Client: My target is a bacterial cupin: MRGEDEIEWLPAALHRQLVQKELLSPAEAGELNLQLWKILRERTEPGGAILPHTHDTAEIIHFTRGEVRALLGGERTDCGPGDTLIVPAGAIHGVSNTAAGPSEQISFFIPEKGKENFGHTELEPDIEI

My starting minibinder is: DYRREKKEILKEYREAKENGGLGTKEDLRDFIYENLPEYADVDLDSMTLDELKNLADNQFFPS

Backbone model:
């Protein structure tokens, strides 16, 4: 068991005003022989964003705090605590915190069955969040 | 623009890794501090090389 204070908040520097905690690291997932990249708890400050991007794993995003607008495949949807967004591998996605308070989410990054090399990410700077 | 700057940093990281660079703790630390101002107040010197590689590869610079 690891307490909340045992995991550091670190900048997610490819995004805007975002910090993250690694709840399960890629190394730990590998040690457990899991078909899993990582599990993150992410916090976005007001005006911050997970900028539009892709990665070669699926991502399941469960929102836990605050109100955000999520981008997925060209569609924008309001999300709040308890909502779940399913991002297929390769889908363009992002999350914008346009509210006055911070937002949080837990994200699970899951590669396709049998895929051994994963984690490739591309930023999409031509797409507005 | 900020978004285009981050994409160029990601490209630079990948190119350096492909050419055998950023293999020492000092080079990787310096790359992060020089290119990611969000890390200015994070103590990277307390991390091991493996921790720095994991940070770079899995949180913001996947290879």
């Amino acid at each position: 068991m690891r307490g909340e204070d045992e995991i550091e908040w670190l900048p997610a520097a490819l995004h805007r005003q975002l910090v993250q905690k690694e709840l399960l690291s890629p190394a730990e997932a590998g040690e457990l022989n899991l078909q899993l990249w990582k599990i993150l708890r992410e916090r976005t400050e007001p005006g911050g964003a997970i900028l539009p991007h892709t990665h070669d794993t699926a991502e399941i995003i469960h929102f836990t705090r605050g109100e955000v607008r999520a981008l997925l495949g060209g569609e924008r949807t309001d999300c709040g605590p308890g909502d779940t967004l399913i991002v297929p591998a390769g889908a363009i996605h992002g999350v914008s915190n346009t509210a006055a308070g911070p937002s949080e989410q837990i994200s699970f990054f899951i590669p396709e069955k049998g895929k051994e090399n994963f984690g490739h990410t591309e930023l999409e700077p031509d797409i507005e969040i | 623009d900020y978004r285009r700057e981050k994409k160029e940093i990601l490209k630079e990281y990948r190119e350096a890794k492909e050419n055998g660079g950023l293999g020492t703790k000092e080079d990787l630390r310096d790359f992060i501090y020089e290119n990611l101002p969000e890390y200015a107040d994070v103590d990277l010197d307390s991390m091991t090389l493996d921790e720095l590689k994991n940070l770079a590869d899995n949180q913001f610079f996947p290879s």

Where does it sit?

Consultant: Its first helix lies along target residues Thr121 to Glu128, an acidic stretch, while a loop and its third helix help cover target Leu10 to Leu14. All structures and binding effects here are computed, and none has been tested experimentally. Each design modifies the parent sequence, meaning the best so far.

Client: What does Arg14→Glu do in the first helix?

Consultant: Predicted binding is weaker. Arginine hydrogen-bonds to the backbone of target Thr121 and forms a salt bridge with Glu122. Glutamate loses both, and probably repels that acidic neighbor.

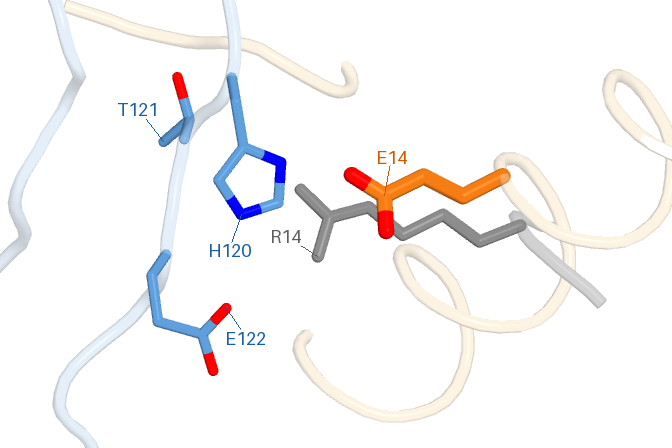
Arg14→Glu near target Thr121 and Glu122, with the old side chain gray, the new orange and target residues blue. Throughout, dashed lines are the polar contacts of just the one model drawn; the discussion ignores those that don't recur across predictions.

Client: And Lys7→Glu with Gln59→Tyr and Ser63→Thr?

Consultant: A predicted loss, with no reliable placement of the binder. Lys7 pairs with target Glu122, so charge reversal is a plausible cause, but the third helix's Gln59 also has a hydrogen bond at stake, to target Gln20.

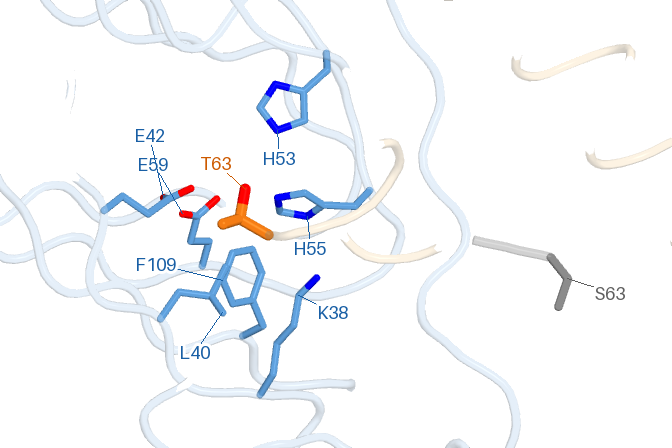
Ser63→Thr near target Glu42, His53 and His55.

Client: What about Arg4→Gln, Arg14→Leu and, in the loop, Leu36→Arg?

Consultant: Predicted binding is far weaker. Neutral replacements cannot keep the arginines' salt bridges to target Asp126 and Glu122, and the leucine resting on target Ala13 goes too. The new arrangement is uncertain.

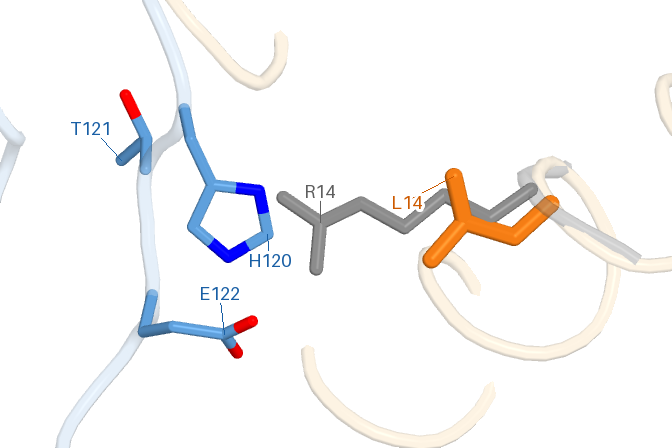
Arg14→Leu near target His120, Thr121 and Glu122.

Client: Does Arg4→Lys alone matter?

Consultant: The prediction is essentially unchanged. Arginine lies against target Pro125 and pairs with Asp126, whereas lysine only grazes them, suggesting that this salt bridge is dispensable.

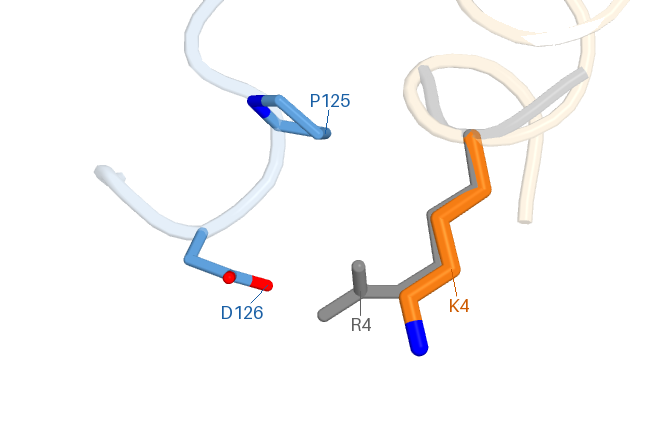
Arg4→Lys beside target Pro125 and Asp126.

Client: How about Arg4→Glu, Lys6→Ala and Arg14→Lys, all in the first helix?

Consultant: That design brings a large predicted loss and no trustworthy pose. Glutamate may repel target Asp126, while alanine lacks Lys6's reach to target Ala13 and Leu14. No single swap can be blamed.

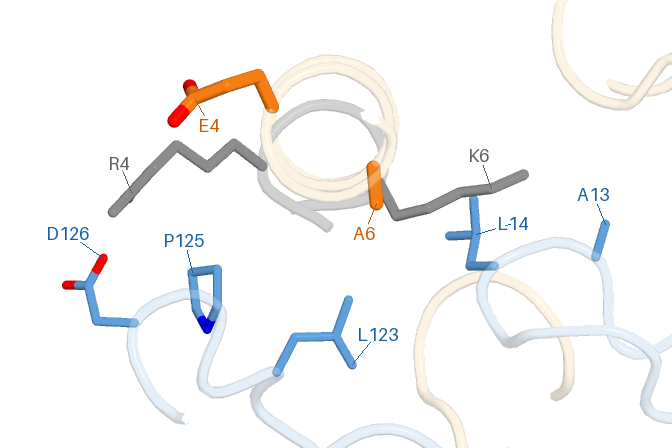
Lys6→Ala and Arg4→Glu with target Ala13, Leu14 and Asp126.

Client: At the other end, Asn58→Leu, Gln59→Arg and Phe61→Gln?

Consultant: Much weaker predicted binding. In the parent sequence, Asn58 meets target Pro26 and Lys38, Gln59 bonds to target Gln20, and Phe61 has no stable partner. The new contacts are unresolved, leaving the cause open.

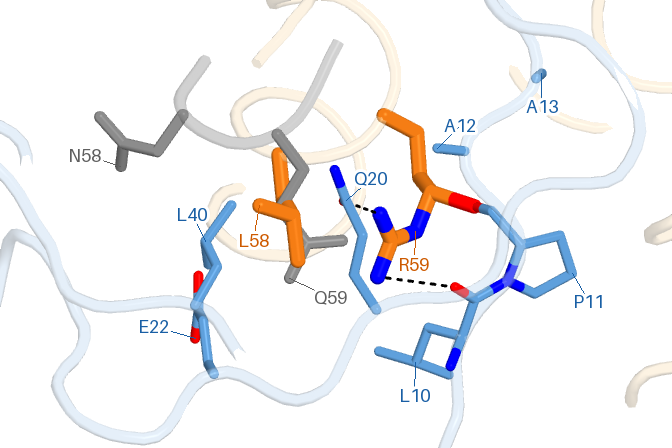
Gln59→Arg and Asn58→Leu near target Gln20 and Glu22.

Client: And Phe60→His in the third helix?

Consultant: This one swap causes a large predicted loss. Phenylalanine rests against target Leu14; with histidine, the binder has no dependable placement. That hydrophobic contact probably suits a smaller, polar ring poorly.

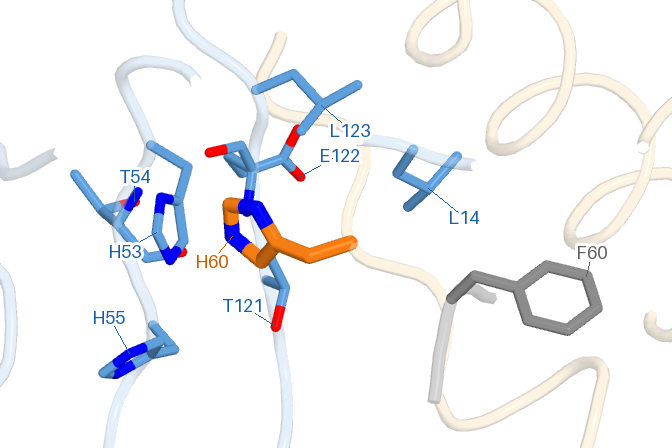
Phe60→His near target Leu14, His53 and Leu123.

Client: What happens with Asn58→Gly?

Consultant: Predicted binding holds about level. Contacts with target Pro26 and Lys38 give way to glancing ones with Gln20 and Glu22, so asparagine seems to contribute little here.

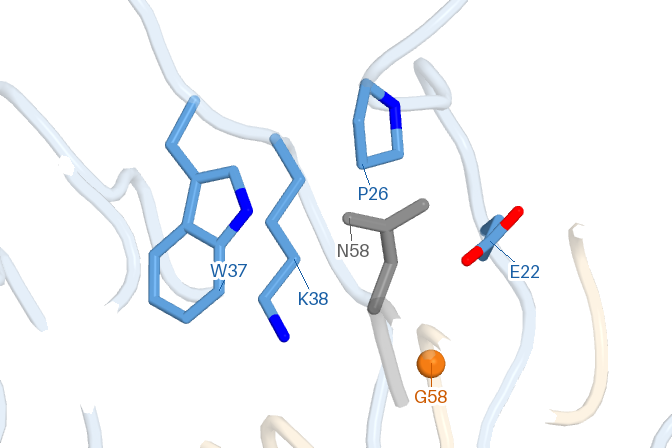
Asn58→Gly with target Glu22, Pro26 and Lys38.

Client: And Arg14→Ser?

Consultant: It gives a predicted loss, with the pose in doubt. Serine is short and uncharged, and presumably cannot replace arginine's bonds to target Thr121 and Glu122.

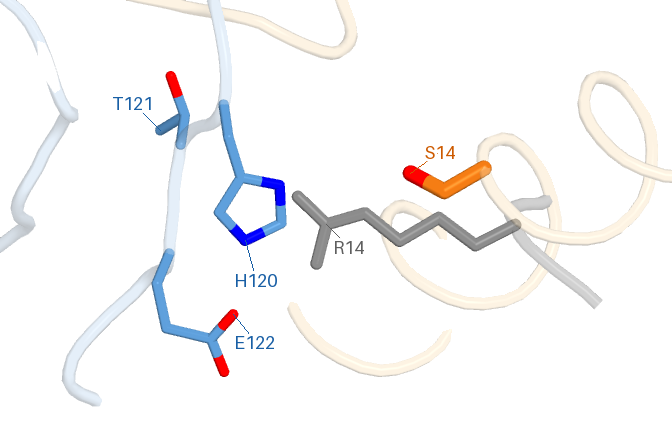
Arg14→Ser beside target Thr121 and Glu122.

Client: Suppose Leu10→Arg, Arg14→Met and Phe61→Tyr come together?

Consultant: Predicted binding falls sharply. Methionine cannot form the salt bridge to target Glu122, and binder position 10 brings a charge near target Leu123. Without a settled pose, both are only candidate explanations.

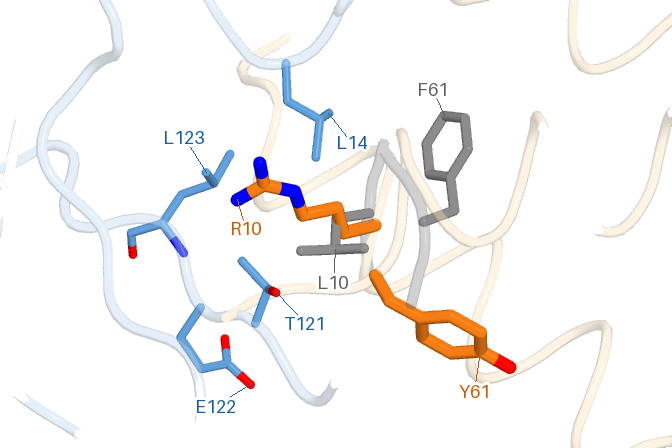
Phe61→Tyr and Leu10→Arg near target Leu14, Thr121 and Leu123.

Client: What of Lys7→Val, Tyr39→Gln and Gln59→Ile?

Consultant: Weaker predicted binding, with the geometry unclear. The design removes the lysine paired with target Glu122, the loop tyrosine covering target Leu10, Pro11 and Ala13, and the glutamine bonded to target Gln20. Their shares cannot be separated.

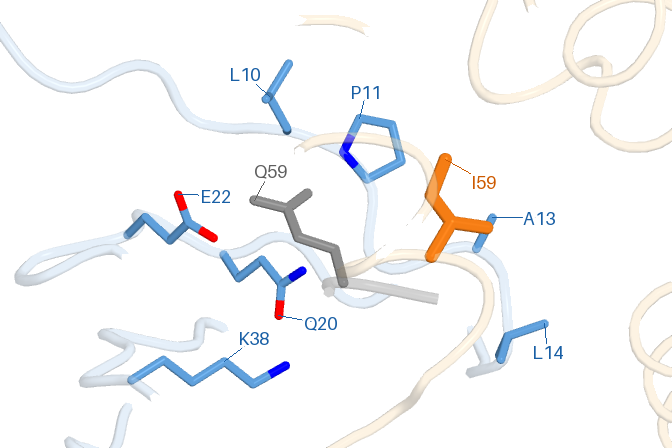
Gln59→Ile near target Pro11, Leu14 and Gln20.

Client: How does Arg3→Ala fare, early in the first helix?

Consultant: It yields a large predicted gain and becomes the parent sequence. Alanine stays against target Pro125 but gives up arginine's hydrogen bond to the target's Ile127 backbone and salt bridge with Glu128. Those contacts don't explain the gain; perhaps a compact, helix-favoring residue sits more easily here.

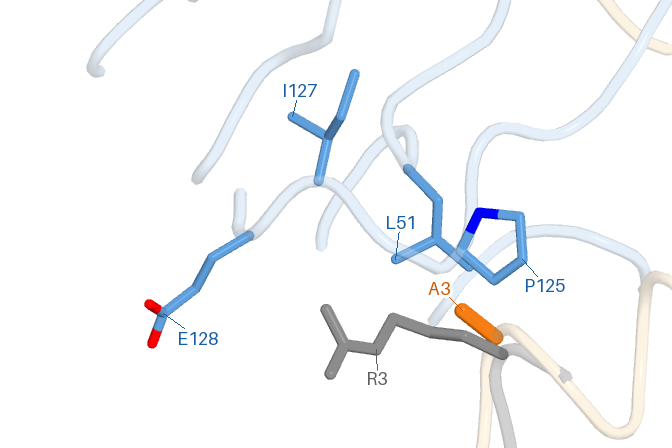
Arg3→Ala with target Pro125, Ile127 and Glu128.

Client: Next door, Tyr2→Gln?

Consultant: A predicted loss. Tyrosine lies against target His15, Arg16 and Leu51 and hydrogen-bonds to the His15 backbone. Glutamine merely brushes Arg16, so the broad ring appears useful.

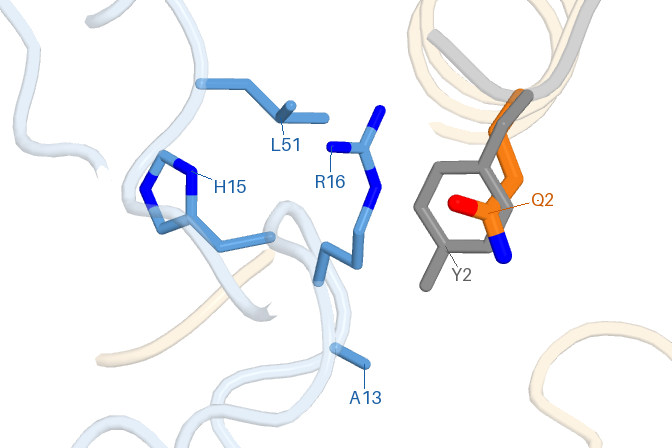
Tyr2→Gln beside target His15, Arg16 and Leu51.

Client: And Phe61→Leu in the tail?

Consultant: There is no appreciable predicted change. A faint contact with target Thr121 becomes one with Gly119, and binder Pro62 leaves target Thr121. Position 61 seems little engaged in this pose.

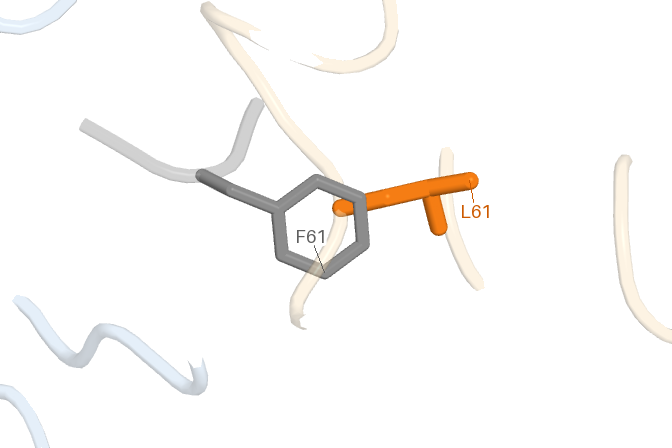
Phe61→Leu, with no target residue near enough to draw.

Client: What about its neighbor, Pro62→Lys?

Consultant: Predicted binding is stronger, and the swap joins Ala3 in the parent sequence. Proline touches target Leu14 and Thr121. Lysine instead lies along target Gly119 and His120 and bonds to the Phe118 backbone, while its own backbone bonds to His120 and Thr121. Binder Phe61 also settles against target His15, Thr121 and Leu123. Removing proline's ring frees a backbone NH and may let the tail fit more closely.

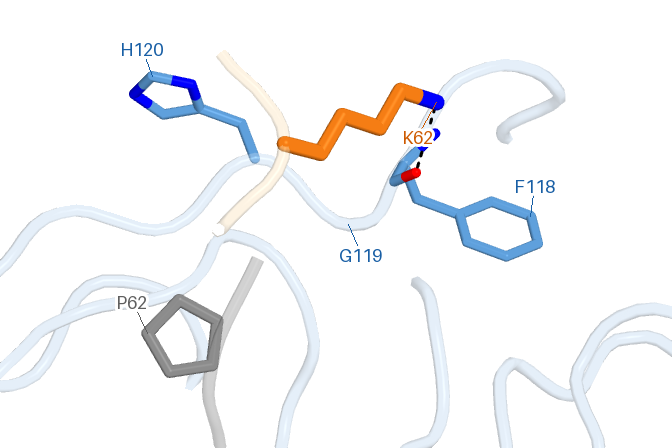
Pro62→Lys with target Phe118, Gly119 and His120.

Client: Then Arg14→Lys, Gln59→Ile and Lys62→Ile?

Consultant: Together they give a predicted gain, and all three carry forward. The pose shifts. Binder Lys14 preserves arginine's bonds, while Ile59 loses the hydrogen bonds that glutamine by now makes to the target's Pro11 and Ala13 backbone. Binder Ile62 nestles among target Leu14, His15, His53, Thr121 and Leu123, its backbone bonding to His53 and Thr121. The third helix gains contacts with target Leu10, Gln20 and Glu22, though binder Val42 and Phe61 lose some packing. Burying Ile62 plausibly helps, but no design isolates it.

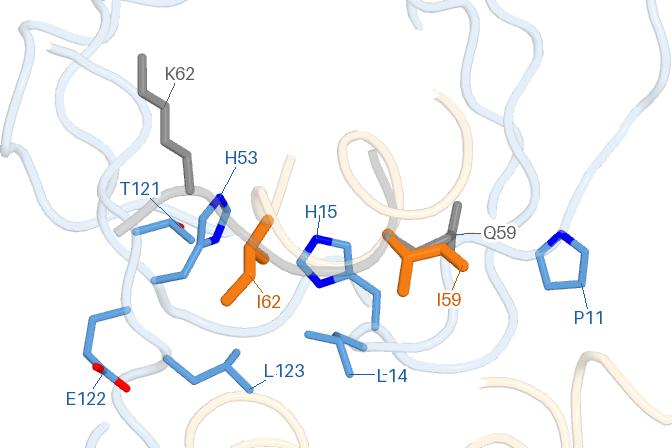
Lys62→Ile and Gln59→Ile with target Pro11, Leu14, His53 and Leu123.

Client: What does Phe61→Asn do now?

Consultant: It weakens predicted binding. The ring now contacts target Trp37, His55, Phe109, Gly119 and Thr121. Asparagine hydrogen-bonds to target Lys38 and Thr121, apparently too little to replace that aromatic packing, and binder Asn54 and Asn58 lose hydrogen bonds too.

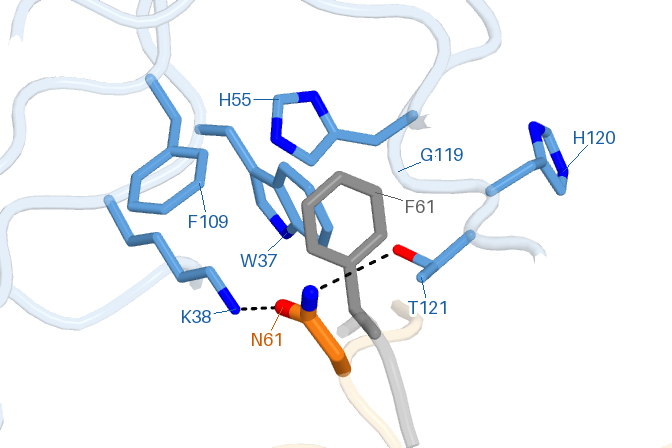
Phe61→Asn among target Trp37, Lys38, His55 and Phe109.

Client: And Ala3→Phe?

Consultant: The result is a predicted loss. Phenylalanine keeps target Pro125 and reaches Arg16 and Leu51. Other contacts appear elsewhere, although binder Phe61 leaves target Thr121. The contacts offer no clear explanation, but alanine outdoing both arginine and phenylalanine suggests that small size matters.

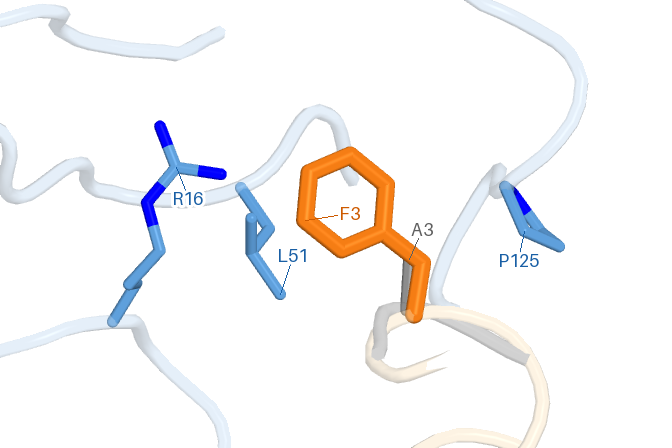
Ala3→Phe beside target Arg16, Leu51 and Pro125.

Client: Which design is best overall?

Consultant: The one carrying Arg3→Ala, Arg14→Lys, Gln59→Ile and Pro62→Ile, with a confidently modeled interface and far stronger predicted binding than the start: DYAREKKEILKEYKEAKENGGLGTKEDLRDFIYENLPEYADVDLDSMTLDELKNLADNIFFIS

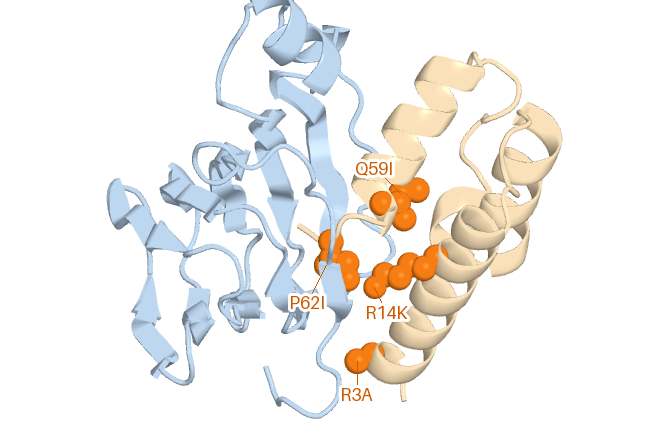
The final complex, with the target pale blue, the binder pale orange and changed side chains as orange spheres.

Client: So what does this target want?

Consultant: In the binder's first helix, the predictions favor tyrosine at 2, a small residue at 3, and lysine or arginine at 14 facing target Glu122. Binder Lys6, Lys7 and Tyr39 look worth keeping, though that evidence comes from combined swaps. At the other end, they favor hydrophobic side chains: Phe60 against target Leu14, Phe61 beside target Trp37 and Phe109 once the tail shifts, and probably isoleucine at 62, with its backbone free to hydrogen-bond. They disfavor bulk at 3, acidic or short neutral residues at 14, polar replacements for the engaged rings, and proline at 62.